Mutations at an antibody interface with immunity protein 42

The surface covered by the binder is a patch of helix and adjoining loops, where acidic side chains lie among hydrophobic ones. It belongs to immunity protein 42 of a Rhizobium polymorphic toxin system, and the binder is an antibody Fv. None of these designs has been made or assayed; structures and binding outcomes alike are computed.

Target sequence: MIFGNKEHFAIESGVSKFLKSKNQMAIGFFNIYINSFQYGVRKEDASILGSSYYEVKNRIKDTGKHGFSKLLSAAEIIHIFQYESYGIGSRVDDLIAHQDGKLLQEIIDNKIVWAPDGDAAFDDGGHVFQIDEGKMVRIIGFINDIPAKNTSEIRIEAVKFYKILQDWSDFFYKDWDRNH

Starting design: VH: DVQLQESGPSLVKPSQTLSLTCSVTGDSVKYRPWSWIRKFPGNRLEYMGYVDYSGNPRYNPSLKSRISITRDTSKNQYYLDLNSVTTEDTATYYCANPYKGYWGQGTLVTVSA VL: DIVLTQSPATLSVTPGNSVSLSCRASQSIKSYLHWYQQKSHESPRLLIKYADQRESGIPSRFRGRGRGTRFRLSINSVETEDFGMYFCQQLYRRRYTFGGGTKLEIK

Predicted starting complex, target first:
């Protein structure tokens, strides 16, 4: 089931098996689409969808709180994340040298990382960042490779973005409640 | 400067639990993956596991369910518990972030009756 | 588990000569491989990250290459300070493992 527009921004999930546990809910897949690029493992058993569901619920609960203090390109944000988290790249970049890890701290503290956040749905290396920018939400997707690949980016009205999240979570919960 | 320091017992009896603490200064355990790695006699290194920025651990499958890695972000520490030890668990234990090249000095733990 | 096989186990070399150390992975790890040096009574020292990215402060005589399942560490004109153990580590999909090591020793 797809919520949103794959050519812009969308969430897609598929259930292969419902589970009785409210913490687990289902086995299936959870994909995020940004400018037609797909992020997330597309297999029947890719993920325990309870993790995806509660991540979405938490993002709705924290509407507007996923902010970032700097106006940086997607490439610059990805570089900060990869270098500070995993040591990918060079420390000679002046942006990184002057920040002493504070930009990574902001990325983590503001829960800018939507995927992966311990979620098996994105074990293929897919990463998705959400940045709240007032009336707009900035979404960045990439595959965590060297260099990063399949990088995509979109800005979407916050009202529209959060409605897509709400509609998916309501549908998924109702579908689980009916079928477990 | 980032510094990692292991602490805990140097001698543990078989069947007991080995518990170690890593104290981190100059960086926060909240924001990076933090690992435990051990070196056996004979220079073989074994990656034991890590705890990541979300607090979720990931373990070496060979250690199965006898390992636990946790953290306390308020103390800026993370921990290793290794249950049901045998003499084959005798090793030098390191806390580390191998992505950034941060390693503690290592602590030798001997498992002996 | 992803198994890393290092060869040779021991490599004897006269200072000034060049060497190449091998690390083979049991399955593709793309470029997610680190090289470490460990001298006696010291902690491991990161040399090369992500197959070919030399860490800051590491001499240019150390070079890494490879992708997929086959990786090499080259040391051009070995110096006396280079003797010790060398390990590869894979970081693919967070299932980290180490190779068995190569001992570099004076001939």
């Amino acid at each position: 089931m797809i919520f949103g527009n794959k050519e812009h921004f969308a969430i897609e999930s598929g259930v292969s098996k419902f589970l009785k546990s409210k913490n687990q809910m289902a086995i299936g897949f959870f994909n995020i689409y940004i400018n037609s690029f797909q992020y997330g493992v597309r297999k029947e058993d890719a993920s325990i969808l309870g993790s995806s569901y509660y991540e979405v619920k938490n993002r709705i609960k924290d509407t507007g709180k996923h902010g970032f203090s700097k106006l940086l390109s997607a490439a610059e944000i990805i570089h900060i994340f990869q270098y500070e988290s995993y040591g990918i790249g060079s420390r000679v970049d002046d942006l990184i040298a002057h920040q002493d890890g504070k930009l990574l701290q902001e990325i983590i503290d503001n829960k800018i990382v939507w995927a992966p956040d311990g979620d098996a749905a994105f074990d293929d290396g897919g990463h998705v960042f959400q940045i709240d920018e007032g009336k707009m939400v900035r979404i960045i997707g990439f595959i965590n490779d060297i260099p990063a690949k399949n990088t995509s980016e979109i800005r979407i009205e916050a009202v529209k973005f959060y409605k897509i999240l709400q509609d998916w979570s309501d549908f998924f919960y109702k579908d689980w409640d009916r079928n477990h | 400067d980032v510094q990692l320091q292991e602490s805990g017992p140097s001698l543990v009896k078989p069947s007991q639990t080995l518990s170690l603490t890593c104290s981190v200064t100059g960086d926060s355990v909240k924001y990076r993956p933090w690992s435990w790695i051990r070196k056996f006699p004979g220079n073989r290194l074994e990656y034991m596991g890590y705890v990541d920025y979300s607090g979720n651990p990931r373990y070496n499958p060979s250690l199965k369910s006898r390992i636990s890695i946790t953290r306390d972000t308020s103390k800026n520490q993370y921990y290793l518990d290794l249950n049901s030890v045998t003499t084959e668990d005798t090793a030098t234990y390191y806390c580390a972030n191998p992505y950034k090249g941060y390693w503690g000095q290592g602590t030798l733990v001997t498992v002996s009756a | 588990d992803i198994v890393l096989t290092q060869s040779p186990a021991t490599l004897s070399v006269t200072p000034g000569n060049s060497v190449s150390l091998s690390c083979r992975a049991s399955q593709s790890i793309k470029s997610y491989l680190h090289w470490y040096q460990q001298k006696s009574h010291e902690s491991p020292r990161l040399l090369i990250k992500y197959a070919d990215q030399r860490e800051s402060g590491i001499p240019s005589r150390f070079r890494g290459r490879g992708r997929g399942t086959r990786f090499r560490l080259s040391i051009n004109s070995v110096e006396t300070e280079d003797f010790g153990m060398y390990f590869c580590q894979q970081l693919y999909r967070r299932r980290y493992t180490f190779g068995g090591g190569t001992k570099l020793e004076i001939k």

The prefixes H: and L: mark the binder's heavy and light chains, each numbered sequentially, and unprefixed residues belong to the target. Each step is compared with the baseline, the best design up to that point.

The first step puts glutamate in place of H:Arg32 and glutamine in place of L:Tyr32, and is predicted to leave the binder far less able to bind. In CDR-H1, the arginine forms a salt bridge with Glu84 and hydrogen-bonds to its backbone, while the CDR-L1 tyrosine rests against Asp145. The variant cannot be placed reliably on the target. Repulsion from Glu84 is a plausible cause, although the mutations are not separated. Neither is kept.

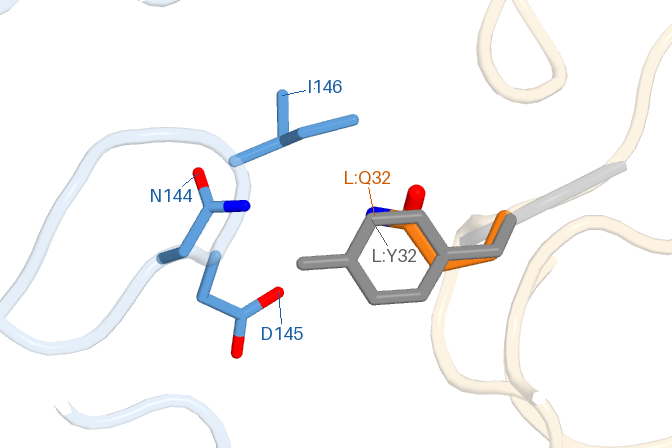
Glutamine (new, orange) in place of L:Tyr32 (old, gray), overlaid on the earlier pose beside target residues Asn144, Asp145 and Ile146 (blue). Here and below, any dashes link polar atoms that lie close in one sampled model; some don't hold up in repeat predictions, and the text doesn't count them.

With isoleucine in place of H:Tyr99, the binder is expected to hold the target more loosely than the baseline does. This CDR-H3 tyrosine lies against Tyr86, and a shorter, branched side chain may be a poor substitute for its flat ring, though the variant's position is too uncertain to confirm this. The tyrosine stays.

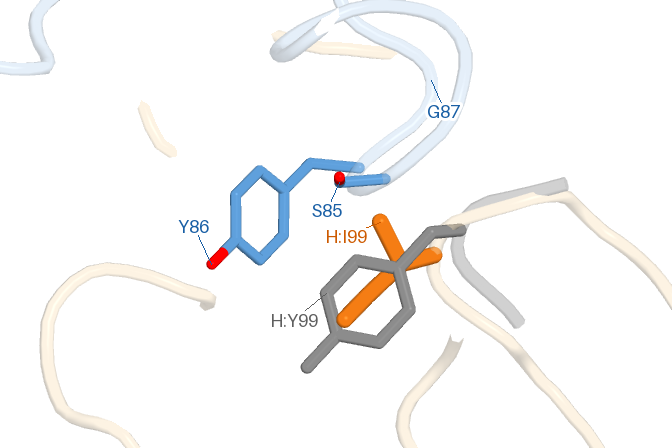
Isoleucine in place of H:Tyr99, overlaid on the earlier pose beside Ser85, Tyr86 and Gly87.

For predicted binding, arginine in place of H:Asn56 together with phenylalanine in place of L:Tyr32 is highly beneficial. The CDR-H2 asparagine only grazes Asp117 and Gly118, whereas arginine lies against Gly118 and forms salt bridges with Glu55 and Asp119. Phenylalanine keeps the contact with Asp145 and adds Ile146. A long, positive side chain appears to suit the acidic site, and a less polar ring the isoleucine, but their shares of the gain are unknown. Both enter the baseline.

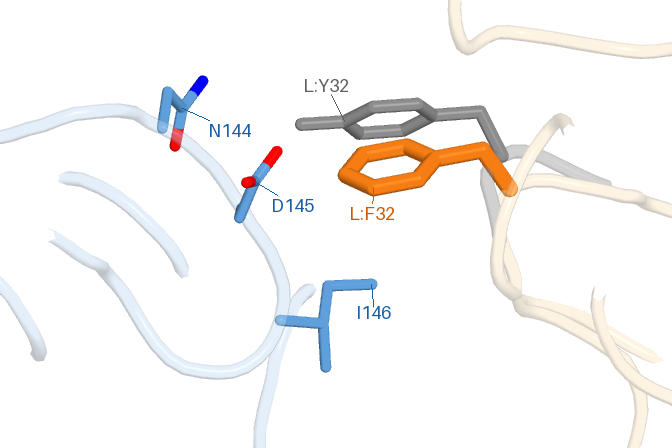
Phenylalanine in place of L:Tyr32, with Asn144, Asp145 and Ile146.

The binder bearing leucine in place of H:Tyr53 is modelled to stick about as well as the baseline. This CDR-H2 tyrosine now sits in a hydrophobic patch of Phe81, Ile108, Val113 and Pro116. Leucine retains only Ile108, while H:Asp52 gains contact with Gly118. The ring's wider coverage therefore seems dispensable, but the mutation is not adopted.

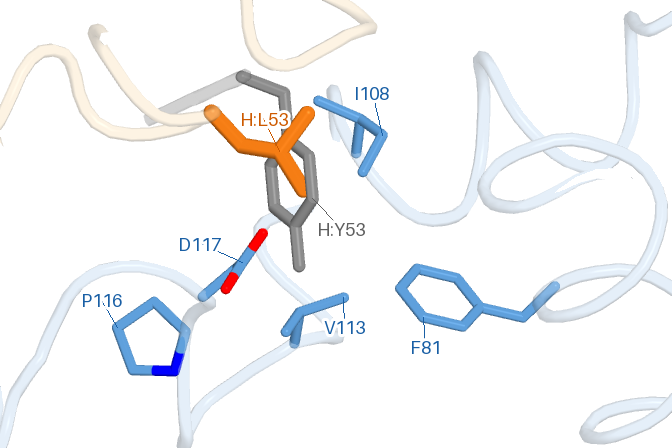
Leucine in place of H:Tyr53, with Phe81, Ile108, Val113 and Pro116.

Introducing histidine in place of H:Tyr53 and tyrosine in place of L:Phe32 greatly loosens the predicted grip. In the baseline, these positions meet the hydrophobic patch and Asp145 and Ile146, respectively. No dependable structure emerges for the variant, so contacts cannot explain the loss or assign it to either mutation. Both are discarded.

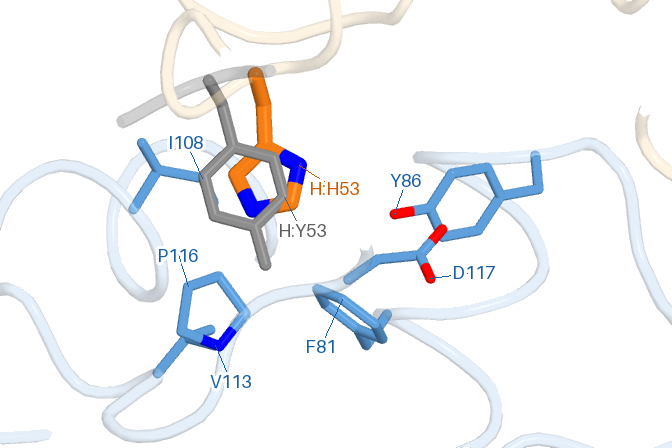
Histidine in place of H:Tyr53, with Phe81, Ile108, Val113 and Pro116.

Threonine in place of H:Tyr31, combined with asparagine in place of L:Phe32, is expected to leave the binder much less able to bind. The CDR-H1 tyrosine lies along a helix at Gln105, Ile108 and Asp109, hydrogen-bonding to Asp109, and the phenylalanine covers Asp145 and Ile146. Small polar residues probably cannot fill the space of these rings, although the variant's placement is unresolved and either mutation could dominate. The baseline stands.

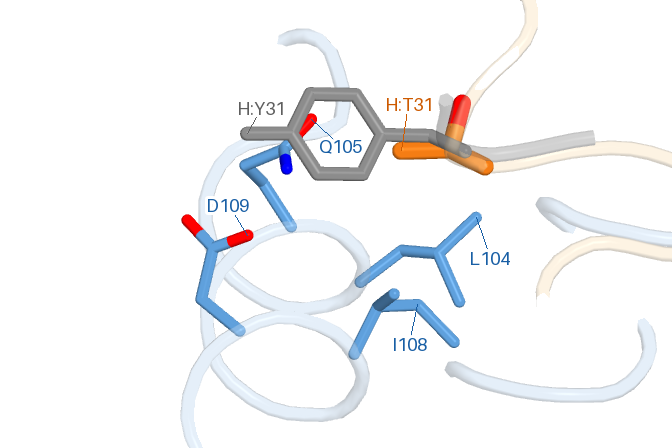
Threonine in place of H:Tyr31, with Leu104, Gln105, Ile108 and Asp109.

With glycine in place of H:Arg58, the modelled binder holds on more loosely than the baseline. This CDR-H2 arginine contacts Gly118 and pairs with the charge of Asp123, whereas glycine makes no lasting contact. Elsewhere, H:Arg56 gains a hydrogen bond to the Asp117 backbone, but L:Arg94 loses its packing and salt bridge with that residue. The lost charge pairing probably matters, and the arginine is retained.

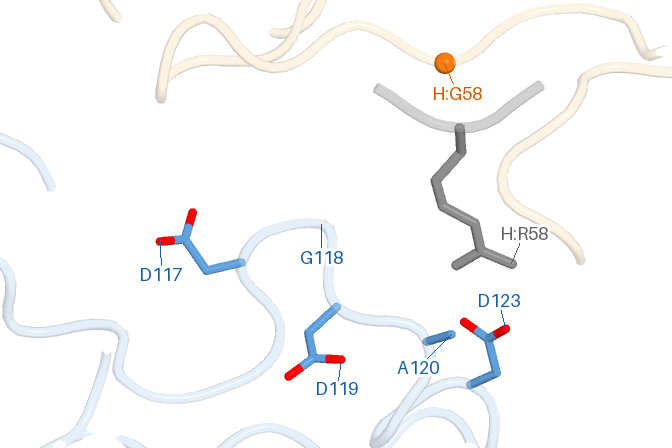
Glycine in place of H:Arg58, with Asp117, Gly118, Asp119 and Asp123.

Lysine in place of H:Arg58 is detrimental to computed binding. It preserves the positive charge but only brushes Asp123, without the salt bridge or the Gly118 contact. Taken with the glycine result, this suggests that the site needs arginine's reach and broad guanidinium group as well as its charge. Lysine is not kept.

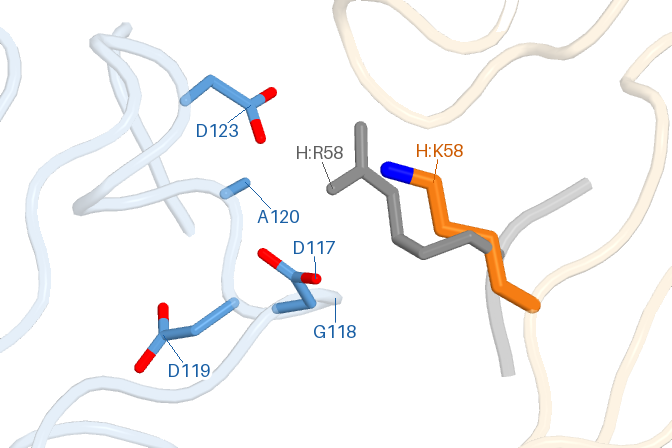
Lysine in place of H:Arg58, with Asp117, Gly118, Asp119 and Asp123.

The binder carrying asparagine in place of H:Tyr53 is predicted to stick roughly as well as the baseline. Like leucine, asparagine touches Ile108 and gives up the rest of the patch; L:Arg94 also loses its hold on Asp117. Since both a polar and a hydrophobic replacement are tolerated, this position appears not to require a ring. The baseline is unchanged.

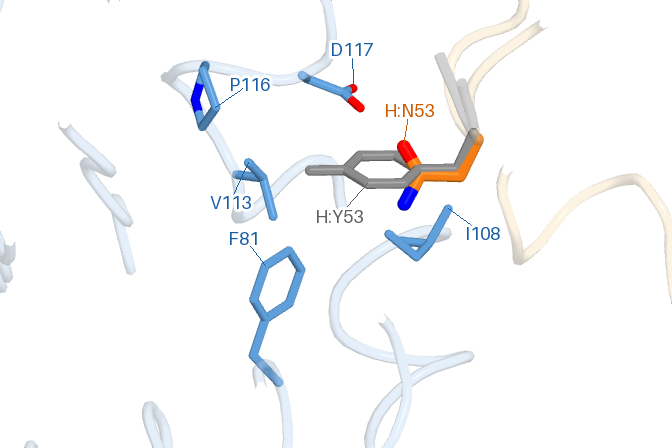
Asparagine in place of H:Tyr53, with Phe81, Ile108, Val113 and Pro116.

Putting tryptophan in place of H:Arg32 sharply weakens the computed grip and leaves no trustworthy bound arrangement. The bulky, neutral indole cannot reproduce arginine's salt bridge with Glu84 and may also forfeit the backbone hydrogen bond. A need for arginine's polar contacts would fit the earlier glutamate variant too. Arginine remains.

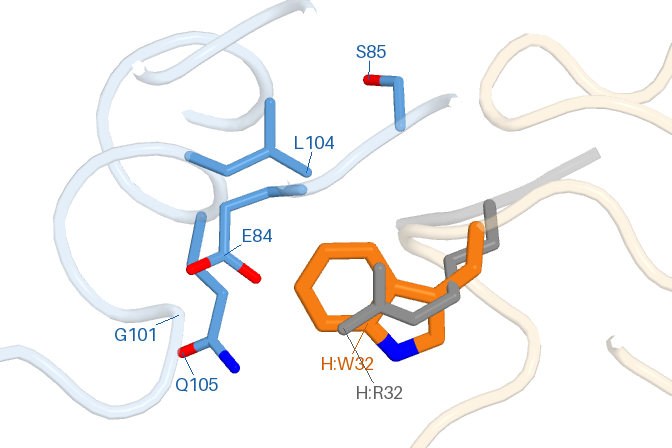
Tryptophan in place of H:Arg32, with Glu84, Ser85, Leu104 and Gln105.

A variant with leucine in place of H:Tyr53 and glutamate in place of L:Tyr50 is predicted to be far less able to bind. The CDR-L2 tyrosine nestles against Tyr86, Ile88 and Ile146 and hydrogen-bonds to the Tyr86 backbone; the variant's contacts cannot be established. Because the leucine alone is neutral on this baseline, glutamate is the likely cause, perhaps by bringing a charge to a largely hydrophobic site. Neither mutation is carried forward.

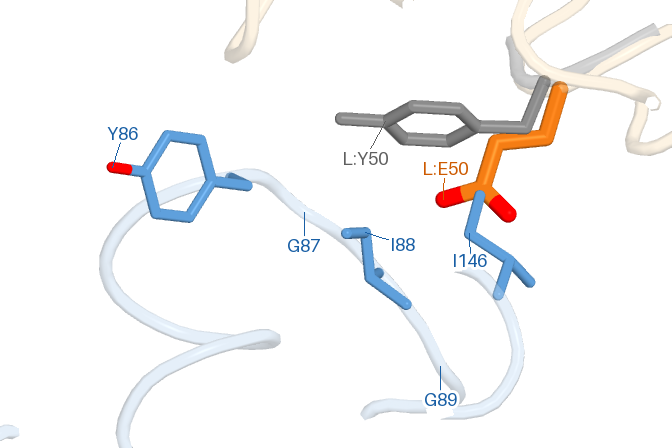
Glutamate in place of L:Tyr50, overlaid on the earlier pose beside Tyr86, Gly87, Ile88 and Ile146.

With tyrosine in place of H:Ser54, the binder is expected to hold the target more tightly than the baseline does. The CDR-H2 serine has no consistent partner. Tyrosine reaches Ile108, Lys111 and Val113 and hydrogen-bonds to the Val113 backbone, while L:Arg93 picks up contact with Asp123. The ring seems to fill unused space, adding both packing and a polar anchor. It joins the baseline.

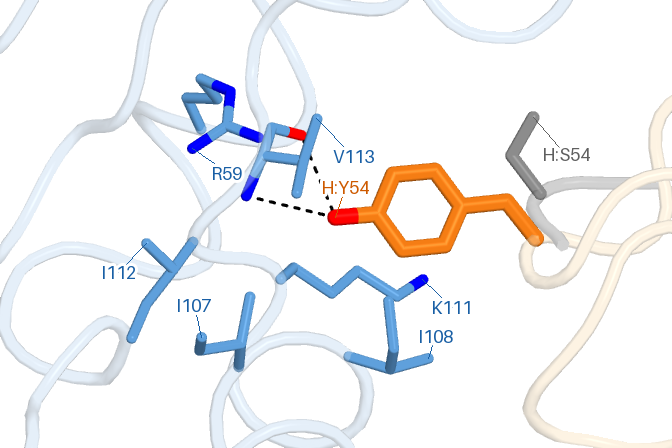
Tyrosine in place of H:Ser54, with Ile108, Lys111 and Val113.

Lysine in place of H:Tyr31 is strongly detrimental to predicted binding. Packing along Gln105, Ile108 and Asp109 and the hydrogen bond to Asp109 give way to contact with Leu104 alone. H:Lys100 gains a hydrogen bond to the Tyr83 backbone, but L:Arg93 loses Gly125 and its salt bridge with Asp145. Even near an aspartate, positive charge apparently cannot replace the ring's fit against the helix, a reading consistent with the threonine variant. The tyrosine is kept.

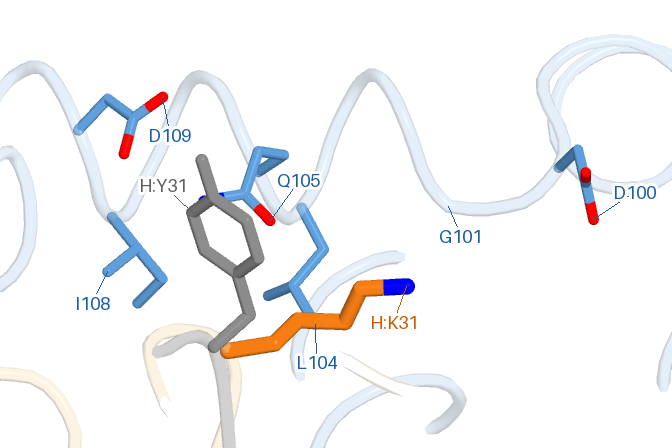
Lysine in place of H:Tyr31, with Leu104, Gln105, Ile108 and Asp109.

The binder bearing threonine in place of H:Pro57 and asparagine in place of L:Arg93 is modelled to stick better than the baseline. In CDR-H2, proline makes no stable contact and threonine only skims Gly118. In CDR-L3, asparagine keeps Asp123 but gives up arginine's contacts with Asp124 and Gly125 and its salt bridge with Asp145. Meanwhile, H:Arg58 gains Asp119, and L:Phe32 exchanges Ile146 for Asn144. These contacts do not clearly explain the gain, and neither mutation can be credited alone. Both are kept.

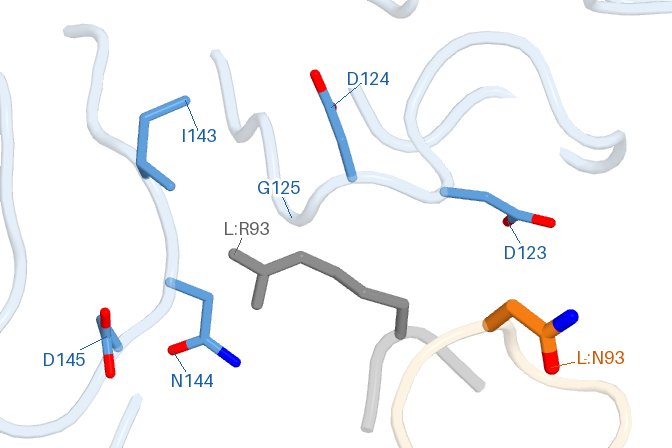
Asparagine in place of L:Arg93, with Asp123, Asp124, Gly125 and Asp145.

The design from this last step is the best overall and is predicted to bind far better than the start. It carries H:Tyr54, H:Arg56, H:Thr57, L:Phe32 and L:Asn93, and its interface is modelled with confidence.

Final design: VH: DVQLQESGPSLVKPSQTLSLTCSVTGDSVKYRPWSWIRKFPGNRLEYMGYVDYYGRTRYNPSLKSRISITRDTSKNQYYLDLNSVTTEDTATYYCANPYKGYWGQGTLVTVSA VL: DIVLTQSPATLSVTPGNSVSLSCRASQSIKSFLHWYQQKSHESPRLLIKYADQRESGIPSRFRGRGRGTRFRLSINSVETEDFGMYFCQQLYNRRYTFGGGTKLEIK

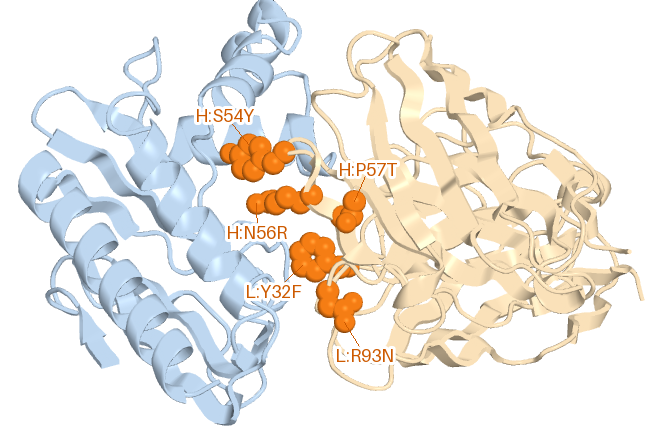
The whole final complex, with the target pale blue, the binder pale orange and side chains that differ from the start as orange spheres.

Against this target, the predictions favor arginines facing acidic residues: H:Arg32 at Glu84, H:Arg58 at Asp123 and, on the evidence of a paired mutation, H:Arg56 at Glu55. In the final model, H:Arg32 retains only its backbone hydrogen bond, so its value may extend beyond charge. The predictions also favor tyrosines on the hydrophobic surfaces, with H:Tyr31 and H:Tyr54 around Ile108, and H:Tyr99 and L:Tyr50 around Tyr86. L:Phe32, H:Thr57 and L:Asn93 are supported only in combination, and H:Tyr53 can give way to leucine or asparagine. The changes to avoid are replacing the other tyrosines named here with non-aromatic or charged residues, and exchanging H:Arg32 or H:Arg58, the latter even for lysine.